# Mutating a minibinder against a Mammaliicoccus HxlR-type protein

The target is an HTH hxlR-type domain-containing protein from Mammaliicoccus.

Target sequence: MTSINEVKIEQNINHLIQNYGIQLLNYMSDCERDEKALLSVFDKVDDQIIKASLELLKQNNLINIRTEEIMPPNIYYHLTKDGELILQMIYKFESLNFE

Starting binder sequence: QPPSDPTIRRFRRMIANAKRSVKKSAADDDDGGGDPPPPPIDALREQARAAKALLLRWFLQQRGADPDLVLYAADAAVDLLRRALRRVRRRRR

Structure prediction before any mutation:
Amino acid sequence: MTSINEVKIEQNINHLIQNYGIQLLNYMSDCERDEKALLSVFDKVDDQIIKASLELLKQNNLINIRTEEIMPPNIYYHLTKDGELILQMIYKFESLNFE
Amino acid sequence: QPPSDPTIRRFRRMIANAKRSVKKSAADDDDGGGDPPPPPIDALREQARAAKALLLRWFLQQRGADPDLVLYAADAAVDLLRRALRRVRRRRR
Repeated sequence: MTSINEVKIEQNINHLIQNYGIQLLNYMSDCERDEKALLSVFDKVDDQIIKASLELLKQNNLINIRTEEIMPPNIYYHLTKDGELILQMIYKFESLNFE
Repeated sequence: QPPSDPTIRRFRRMIANAKRSVKKSAADDDDGGGDPPPPPIDALREQARAAKALLLRWFLQQRGADPDLVLYAADAAVDLLRRALRRVRRRRR
């Protein structure tokens, strides 16, 4: 049985592992980040790929946004509690030394 | 309570296989100087990647899975992989 939710979960796993999802979560690990700074850190990746990954993380409640109503508007991203838990899990595996 | 989904079942099998490998290595103390060859470090790296992917799948499929259970499973997998890495390194001395 493959539901639409299972297809979305597979896409999210691919983004977390292959399309910069983990790196995005890590960049938000200690504070919220504005969108321009985030895109400049990932400047070697097509902006649309990064924005698609951010949208999938938000759809899965791993991150959220805050918008400042100024001109131009600023968008800020931060981890949710679930995003923090995923990142904690990732950090446990990063403690392994394969060298 | 319904049976575990396929991802949880696969993860439990992975942990059980890793526990058997660690116990077998620890219990092989006098086998004519020949333990079974340990997995190469590249295989352990791939096991860590696979365990990470399975835990991510489990967490995302459960939509708010018990965070203590997810982190416990991660700790267990990391501990078993760390023990396997130590055994590989002792044999290289």

All structures and outcomes here are model predictions rather than measurements, so experiments might tell a different story.

## Trial 1: Positions 45 and 82

Mutating the binder's Arg45 to Leu and Arg82 to His puts it far behind the starting design in the prediction. Arg45, in helix 2, originally lies against the target's Phe98, while Arg82, in helix 3, hydrogen-bonds to the target's Ser95. The variant cannot be placed reliably on the target, so its contacts are unknown. The shorter side chains may lack arginine's reach, though either mutation could be responsible. The starting design remains the incumbent, the best design so far.

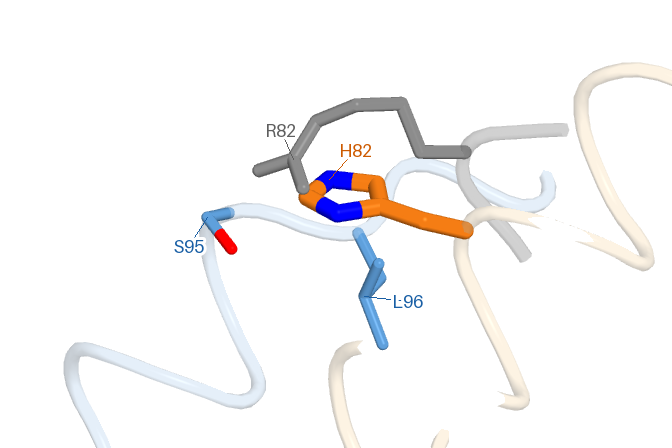
Arg82 to His beside target Ser95 and Leu96, with the old side chain in gray, the new one in orange and target residues in blue. Dashes in these pictures mark polar contacts in a single prediction; only those that persist from model to model count as bonds in the text.

## Trial 2: Position 72

Changing Tyr72 to Asn in the binder's helix 3 leaves the prediction essentially level. Neither the aromatic ring nor the small amide keeps up a contact with the target, which probably explains the indifference. The mutation is not kept.

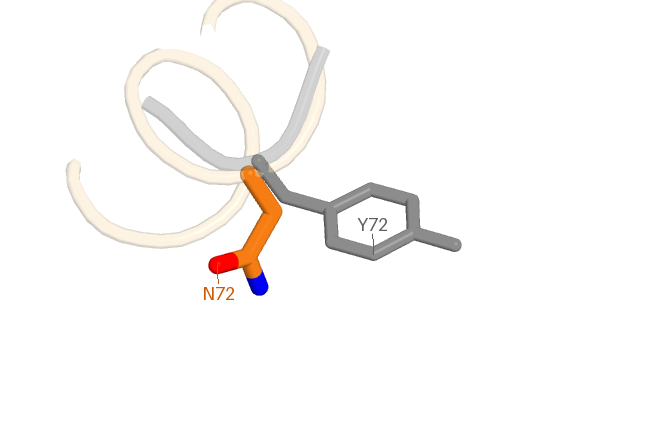
Tyr72 to Asn, with no target residue close enough to draw.

## Trial 3: Positions 52 and 58

With Lys52 to Phe and Trp58 to His, both in the binder's helix 2, the modelled interface improves. Lys52 rests against the target's Ile90 and Phe93. Phenylalanine keeps both neighbours and adds the target's Met89, although the binder's Leu56 loses touch with that methionine. Position 58 has no lasting contact before or after.

An uncharged ring plausibly suits this greasy patch better than lysine, whose charged tip is costly to shield from water. Still, the trial cannot divide the credit between the mutations. Both pass into the new incumbent.

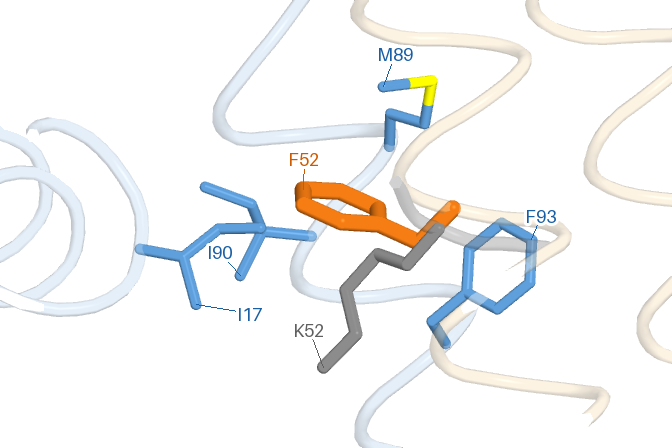
Lys52 to Phe among target Ile17, Met89, Ile90 and Phe93.

## Trial 4: Positions 57 and 74

A binder carrying Arg57 to Ala and Ala74 to Leu badly underperforms the incumbent in silico. Arg57, in helix 2, forms a salt bridge with the target's Glu10 and leans on its Ile13. Ala74, in helix 3, only grazes the target's Met89, Lys92 and Phe93.

The variant has no dependable docked arrangement to inspect. Alanine cannot supply the charge pairing, and leucine may be too bulky for the space at position 74, so either could be harmful. Both are dropped.

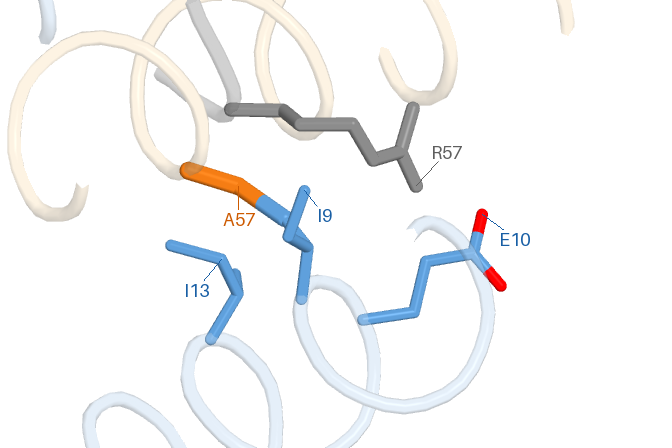
Arg57 to Ala next to target Ile9, Glu10 and Ile13.

## Trial 5: Position 91

Arg91 to Ala, late in the binder's helix 3, makes no appreciable difference in silico. Neither residue engages the target consistently, so this positive charge appears dispensable. The incumbent stays.

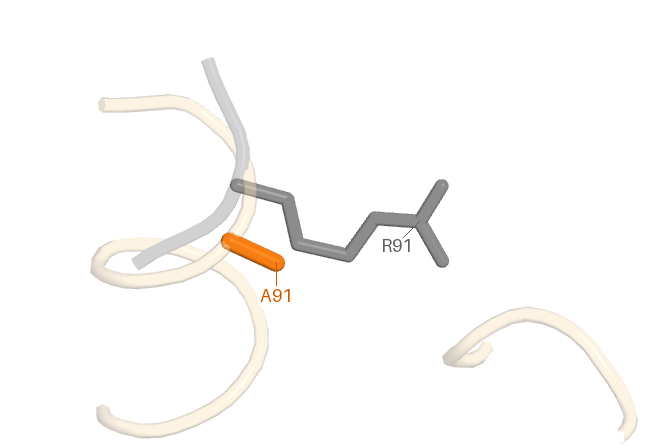
Arg91 to Ala, with no target residue within drawing range.

## Trial 6: Position 44

On mutating Leu44 to Gln in the binder's helix 2, the modelled interface deteriorates sharply. Leu44 only brushes the target's Phe98, yet with glutamine there the binder's placement becomes uncertain.

So light a contact does not explain so large a loss. Perhaps leucine completes the nonpolar surroundings of that ring or steadies the binder's own fold, jobs that a polar amide would do poorly. Leu44 is retained.

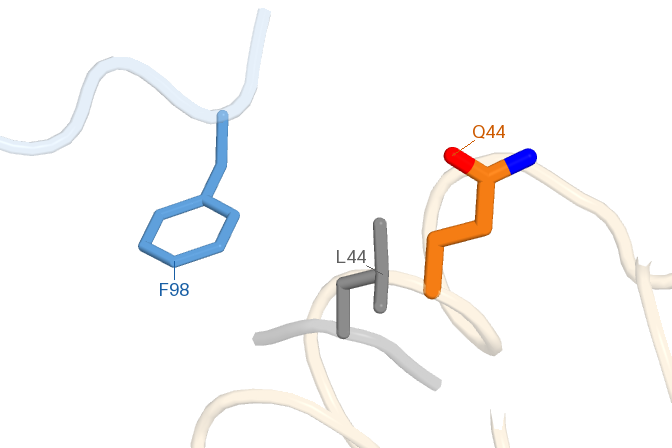
Leu44 to Gln near target Phe98, with the variant overlaid on the earlier design's pose.

## Trial 7: Positions 45 and 60

The pairing of Arg45 to Glu and Leu60 to Lys, both in the binder's helix 2, comes out far behind in the prediction. In the incumbent, Arg45 lies along the target's Phe98 and hydrogen-bonds to its backbone, while Leu60 meets the target's Asn60.

No trustworthy complex emerges for the variant, and it is discarded. Glutamate cannot donate arginine's hydrogen bond, and lysine puts a charge where a nonpolar side chain sat. Both variants lacking Arg45 fare very poorly, which suggests that it matters, but each carries another mutation that could be to blame.

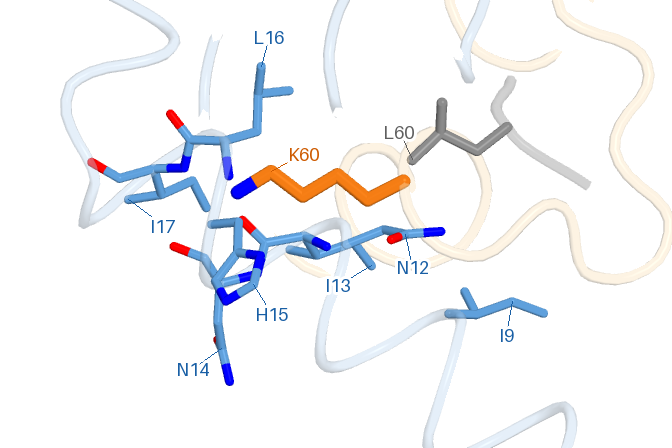
Leu60 to Lys, overlaid on the earlier design's pose, with target Ile9 and the stretch from Asn12 through Ile17.

## Trial 8: Position 11

Phe11 to Leu, in the binder's helix 1, outperforms the incumbent in silico. The contacts offer no explanation, since neither side chain holds on to the target. Leucine might fit better within the binder and so help position the helices that do, but that is conjecture. This variant becomes the incumbent.

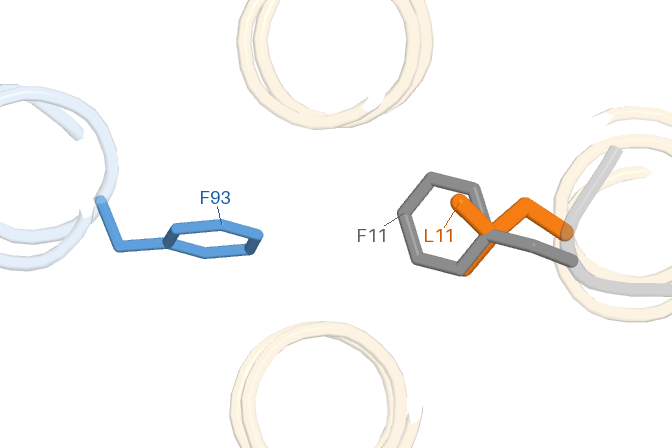
Phe11 to Leu, shown with target Phe93.

## Trial 9: Positions 81 and 85

Leu81 to Met and Leu85 to Ala go into the binder's helix 3 together, and the modelled interface deteriorates severely. Methionine preserves the contact that Leu81 makes with the target's Leu96. The binder's Leu85, however, spans the target's Leu96 and Phe98, and alanine keeps hold of neither.

Lost hydrophobic cover at position 85 is the likelier cause, although a cost from the more flexible methionine cannot be excluded. The incumbent keeps both leucines.

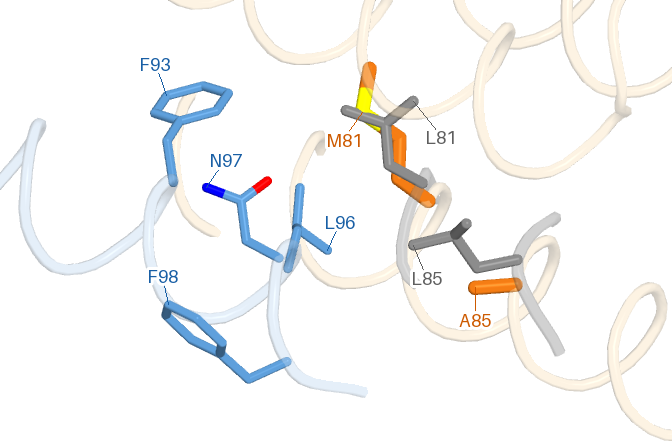
Leu81 to Met and Leu85 to Ala alongside target Phe93, Leu96, Asn97 and Phe98.

## Trial 10: Positions 56 and 77

Combining Leu56 to Ala in helix 2 with Ala77 to Phe in helix 3 leaves the binder behind in the prediction. Leu56 reaches the target's Ile13, Leu16 and Ile86, whereas alanine reaches only Ile13. Nearby, the binder's Arg57 comes away from target Ile13, and its Leu60 from target Asn60.

Position 77 touches the target's Phe93 with either side chain, so the larger ring finds no new partner. The shortened side chain at 56 may leave a cavity, or the ring may nudge the binder out of place. Neither mutation is adopted.

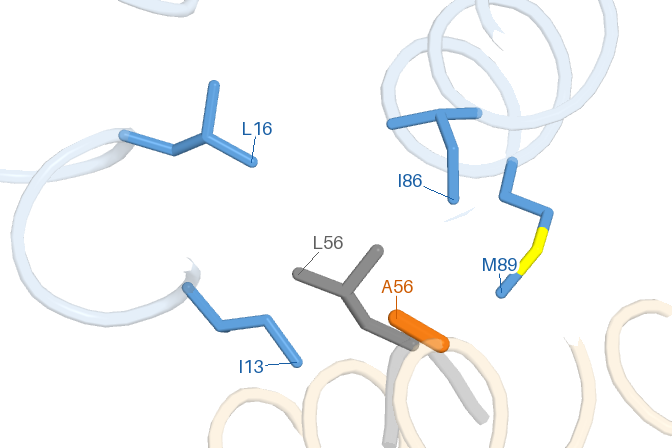
Leu56 to Ala facing target Ile13, Leu16, Ile86 and Met89.

## Trial 11: Positions 59 and 61

The pairing of Phe59 to Val and Gln61 to Ala, at the end of the binder's helix 2, comes out ahead in the prediction. Valine meets the same target residues as phenylalanine: Asp82, Leu85 and Ile86. Alanine merely skims the target's Ile9, where Gln61 made firmer contact.

The gains appear next door. The binder's Leu60 now reaches target Leu62, its Arg63 settles against target Asn61, and its Gly64 makes a backbone hydrogen bond to target Asp82. Smaller side chains may let the helix end and the following loop sit closer, though neither mutation is tested alone. Both join the incumbent.

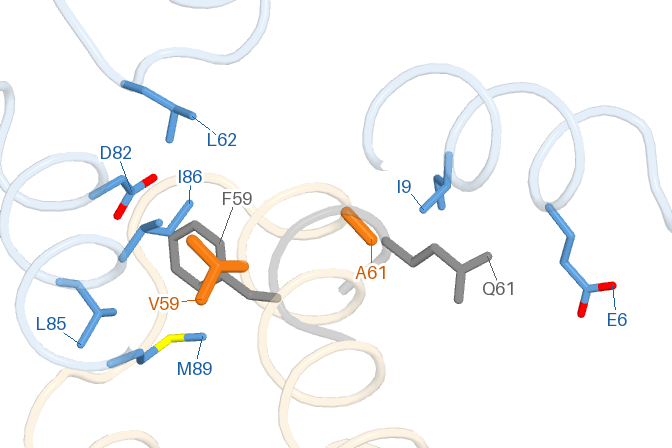
Phe59 to Val and Gln61 to Ala, with target residues including Ile9, Leu62, Asp82, Leu85 and Ile86.

## Trial 12: Positions 62 and 86

With Gln62 to His in the binder's loop and Arg86 to Glu in its helix 3, the modelled interface holds steady. A faint touch between Gln62 and the target's Asp82 disappears, and position 86 has no stable partner with either charge. Both sites seem peripheral, and the incumbent is unchanged.

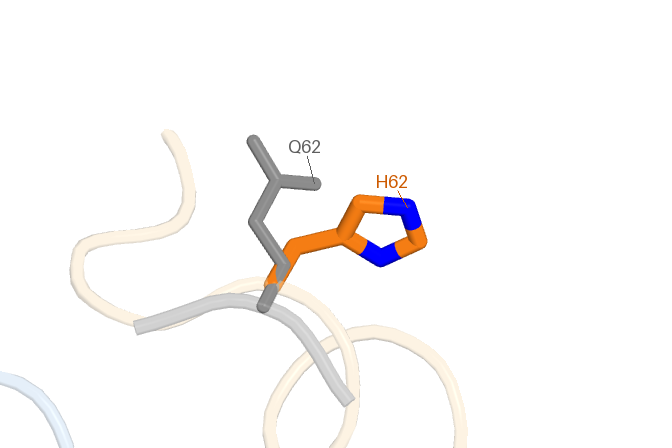
Gln62 to His, with no target residue near enough to appear.

## Trial 13: Position 35

Asp35 to Ile, in a loop of the binder, roughly ties with the incumbent in silico. Neither residue makes persistent contact with the target, so the added hydrophobic surface presumably has nothing there to cover. Asp35 stays.

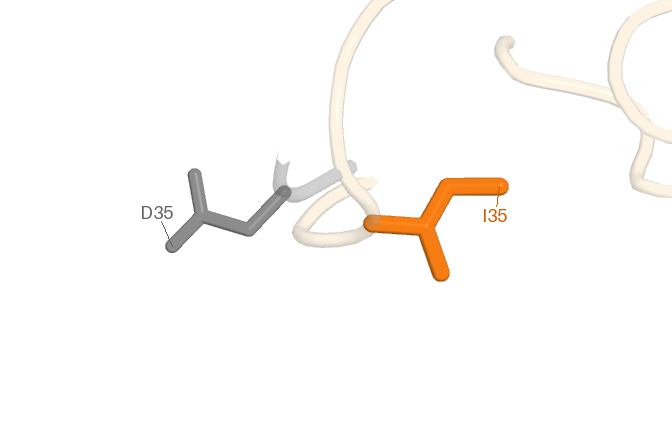
Asp35 to Ile, with the old binder overlaid on the new pose and no target residue close enough to show.

## Trial 14: Position 91

Arg91 to Ala, now made in the updated binder, again comes out about even in the prediction. As before, neither side chain has a regular partner on the target, so the intervening mutations appear to have given this site no new role. The incumbent stands.

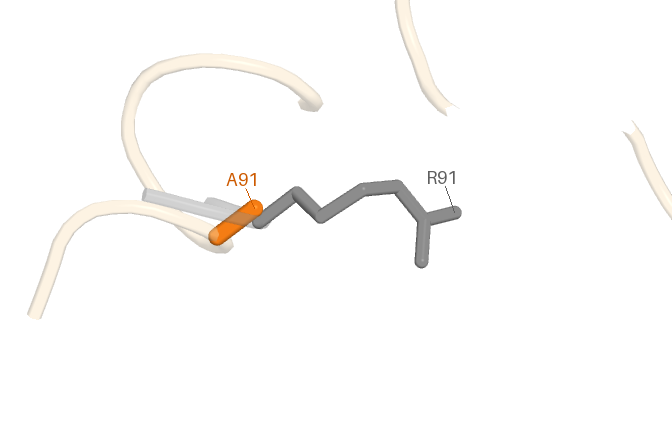
Arg91 to Ala, without any target residue in drawing distance.

## Trial 15: Positions 53 and 93

Mutating Ala53 to Ile in helix 2 and Arg93 to Gln at the binder's tail leaves the prediction much the same. Isoleucine turns a glancing touch on the target's Ile13 into proper packing, while the binder's residue 93 stays unengaged. An extra contact evidently need not bring a predicted gain, and neither mutation is carried forward.

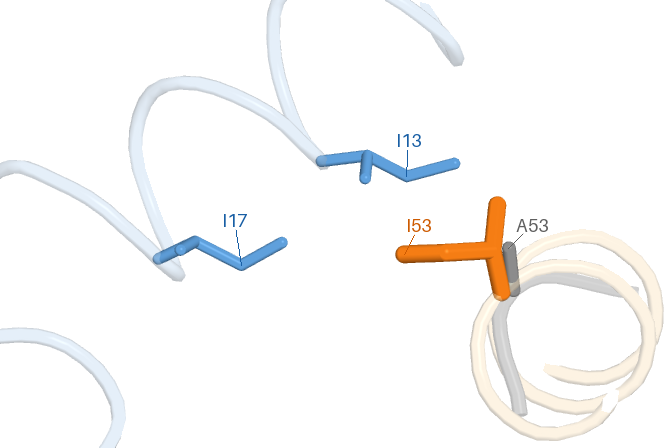
Ala53 to Ile beside target Ile13 and Ile17.

## Trial 16: Position 52

Phe52 to Met, in the binder's helix 2, performs on a par with the incumbent in silico. Methionine keeps the target's Ile90 and Phe93 but gives up its Met89. The binder's Leu56 and Leu71 pick up that residue instead, and its Leu44 closes in on target Phe98.

These shifts may offset the loss, suggesting that position 52 can be hydrophobic without being aromatic. The incumbent keeps Phe52.

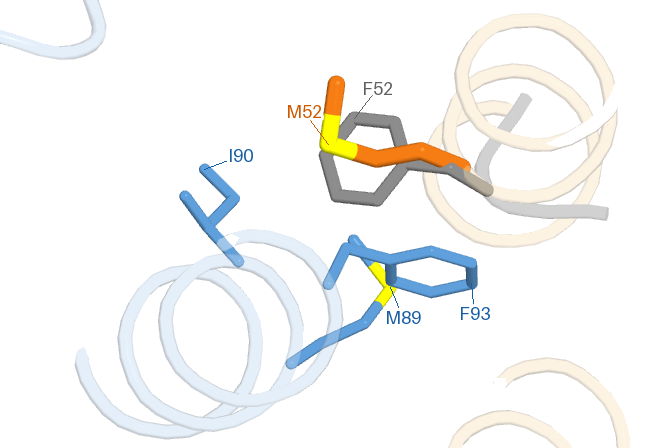
Phe52 to Met against target Met89, Ile90 and Phe93.

## What the predictions favor

The best design overall is the one from trial 11, which comes out far ahead of the start in the prediction. It carries Phe11 to Leu, Lys52 to Phe, Trp58 to His, Phe59 to Val and Gln61 to Ala, and its complex is modelled with confidence.

Final binder sequence: QPPSDPTIRRLRRMIANAKRSVKKSAADDDDGGGDPPPPPIDALREQARAAFALLLRHVLAQRGADPDLVLYAADAAVDLLRRALRRVRRRRR

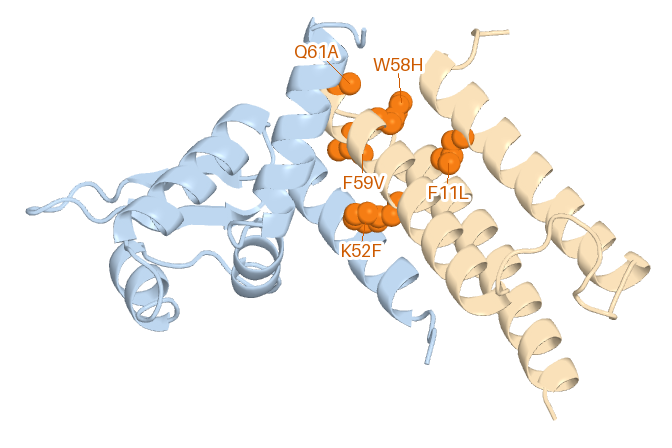
The whole final complex, with the target in pale blue, the binder in pale orange and side chains that differ from the start as orange spheres.

The predictions favor a broad hydrophobic face on binder helices 2 and 3. At its centre, the binder's Ala51, Phe52, Leu55 and Val78 gather around target Phe93, with methionine serving about as well at 52. At one end, the binder's Ile41, Arg45, Ala48 and Leu85 surround target Phe98, and leucine is strongly preferred to glutamine at nearby position 44. Toward the other end, the binder's Leu56 covers target Ile13 and Ile86, and the compact pair Val59 and Ala61 is favored, possibly because it lets the adjoining loop engage. Away from direct contact, leucine is preferred to phenylalanine at binder position 11.

Charged side chains border this face in the model. The binder's Arg57 and Asp75 pair with target Glu10 and Lys92, respectively, while its Arg45, Arg82 and Arg89 hydrogen-bond near the target's C-terminus.

The predictions argue against trimming the binder's Leu56 or Leu85 to alanine, replacing its Arg45, Arg57 or Arg82, putting a charge at 60, or adding bulk at 74 or 77, although all these warnings come from paired mutations. Changes at binder positions 35, 72 and 91 make little difference. The favored binder keeps the target's nonpolar patches covered, especially around Phe93 and Phe98, and places long polar side chains at the rim where they have partners.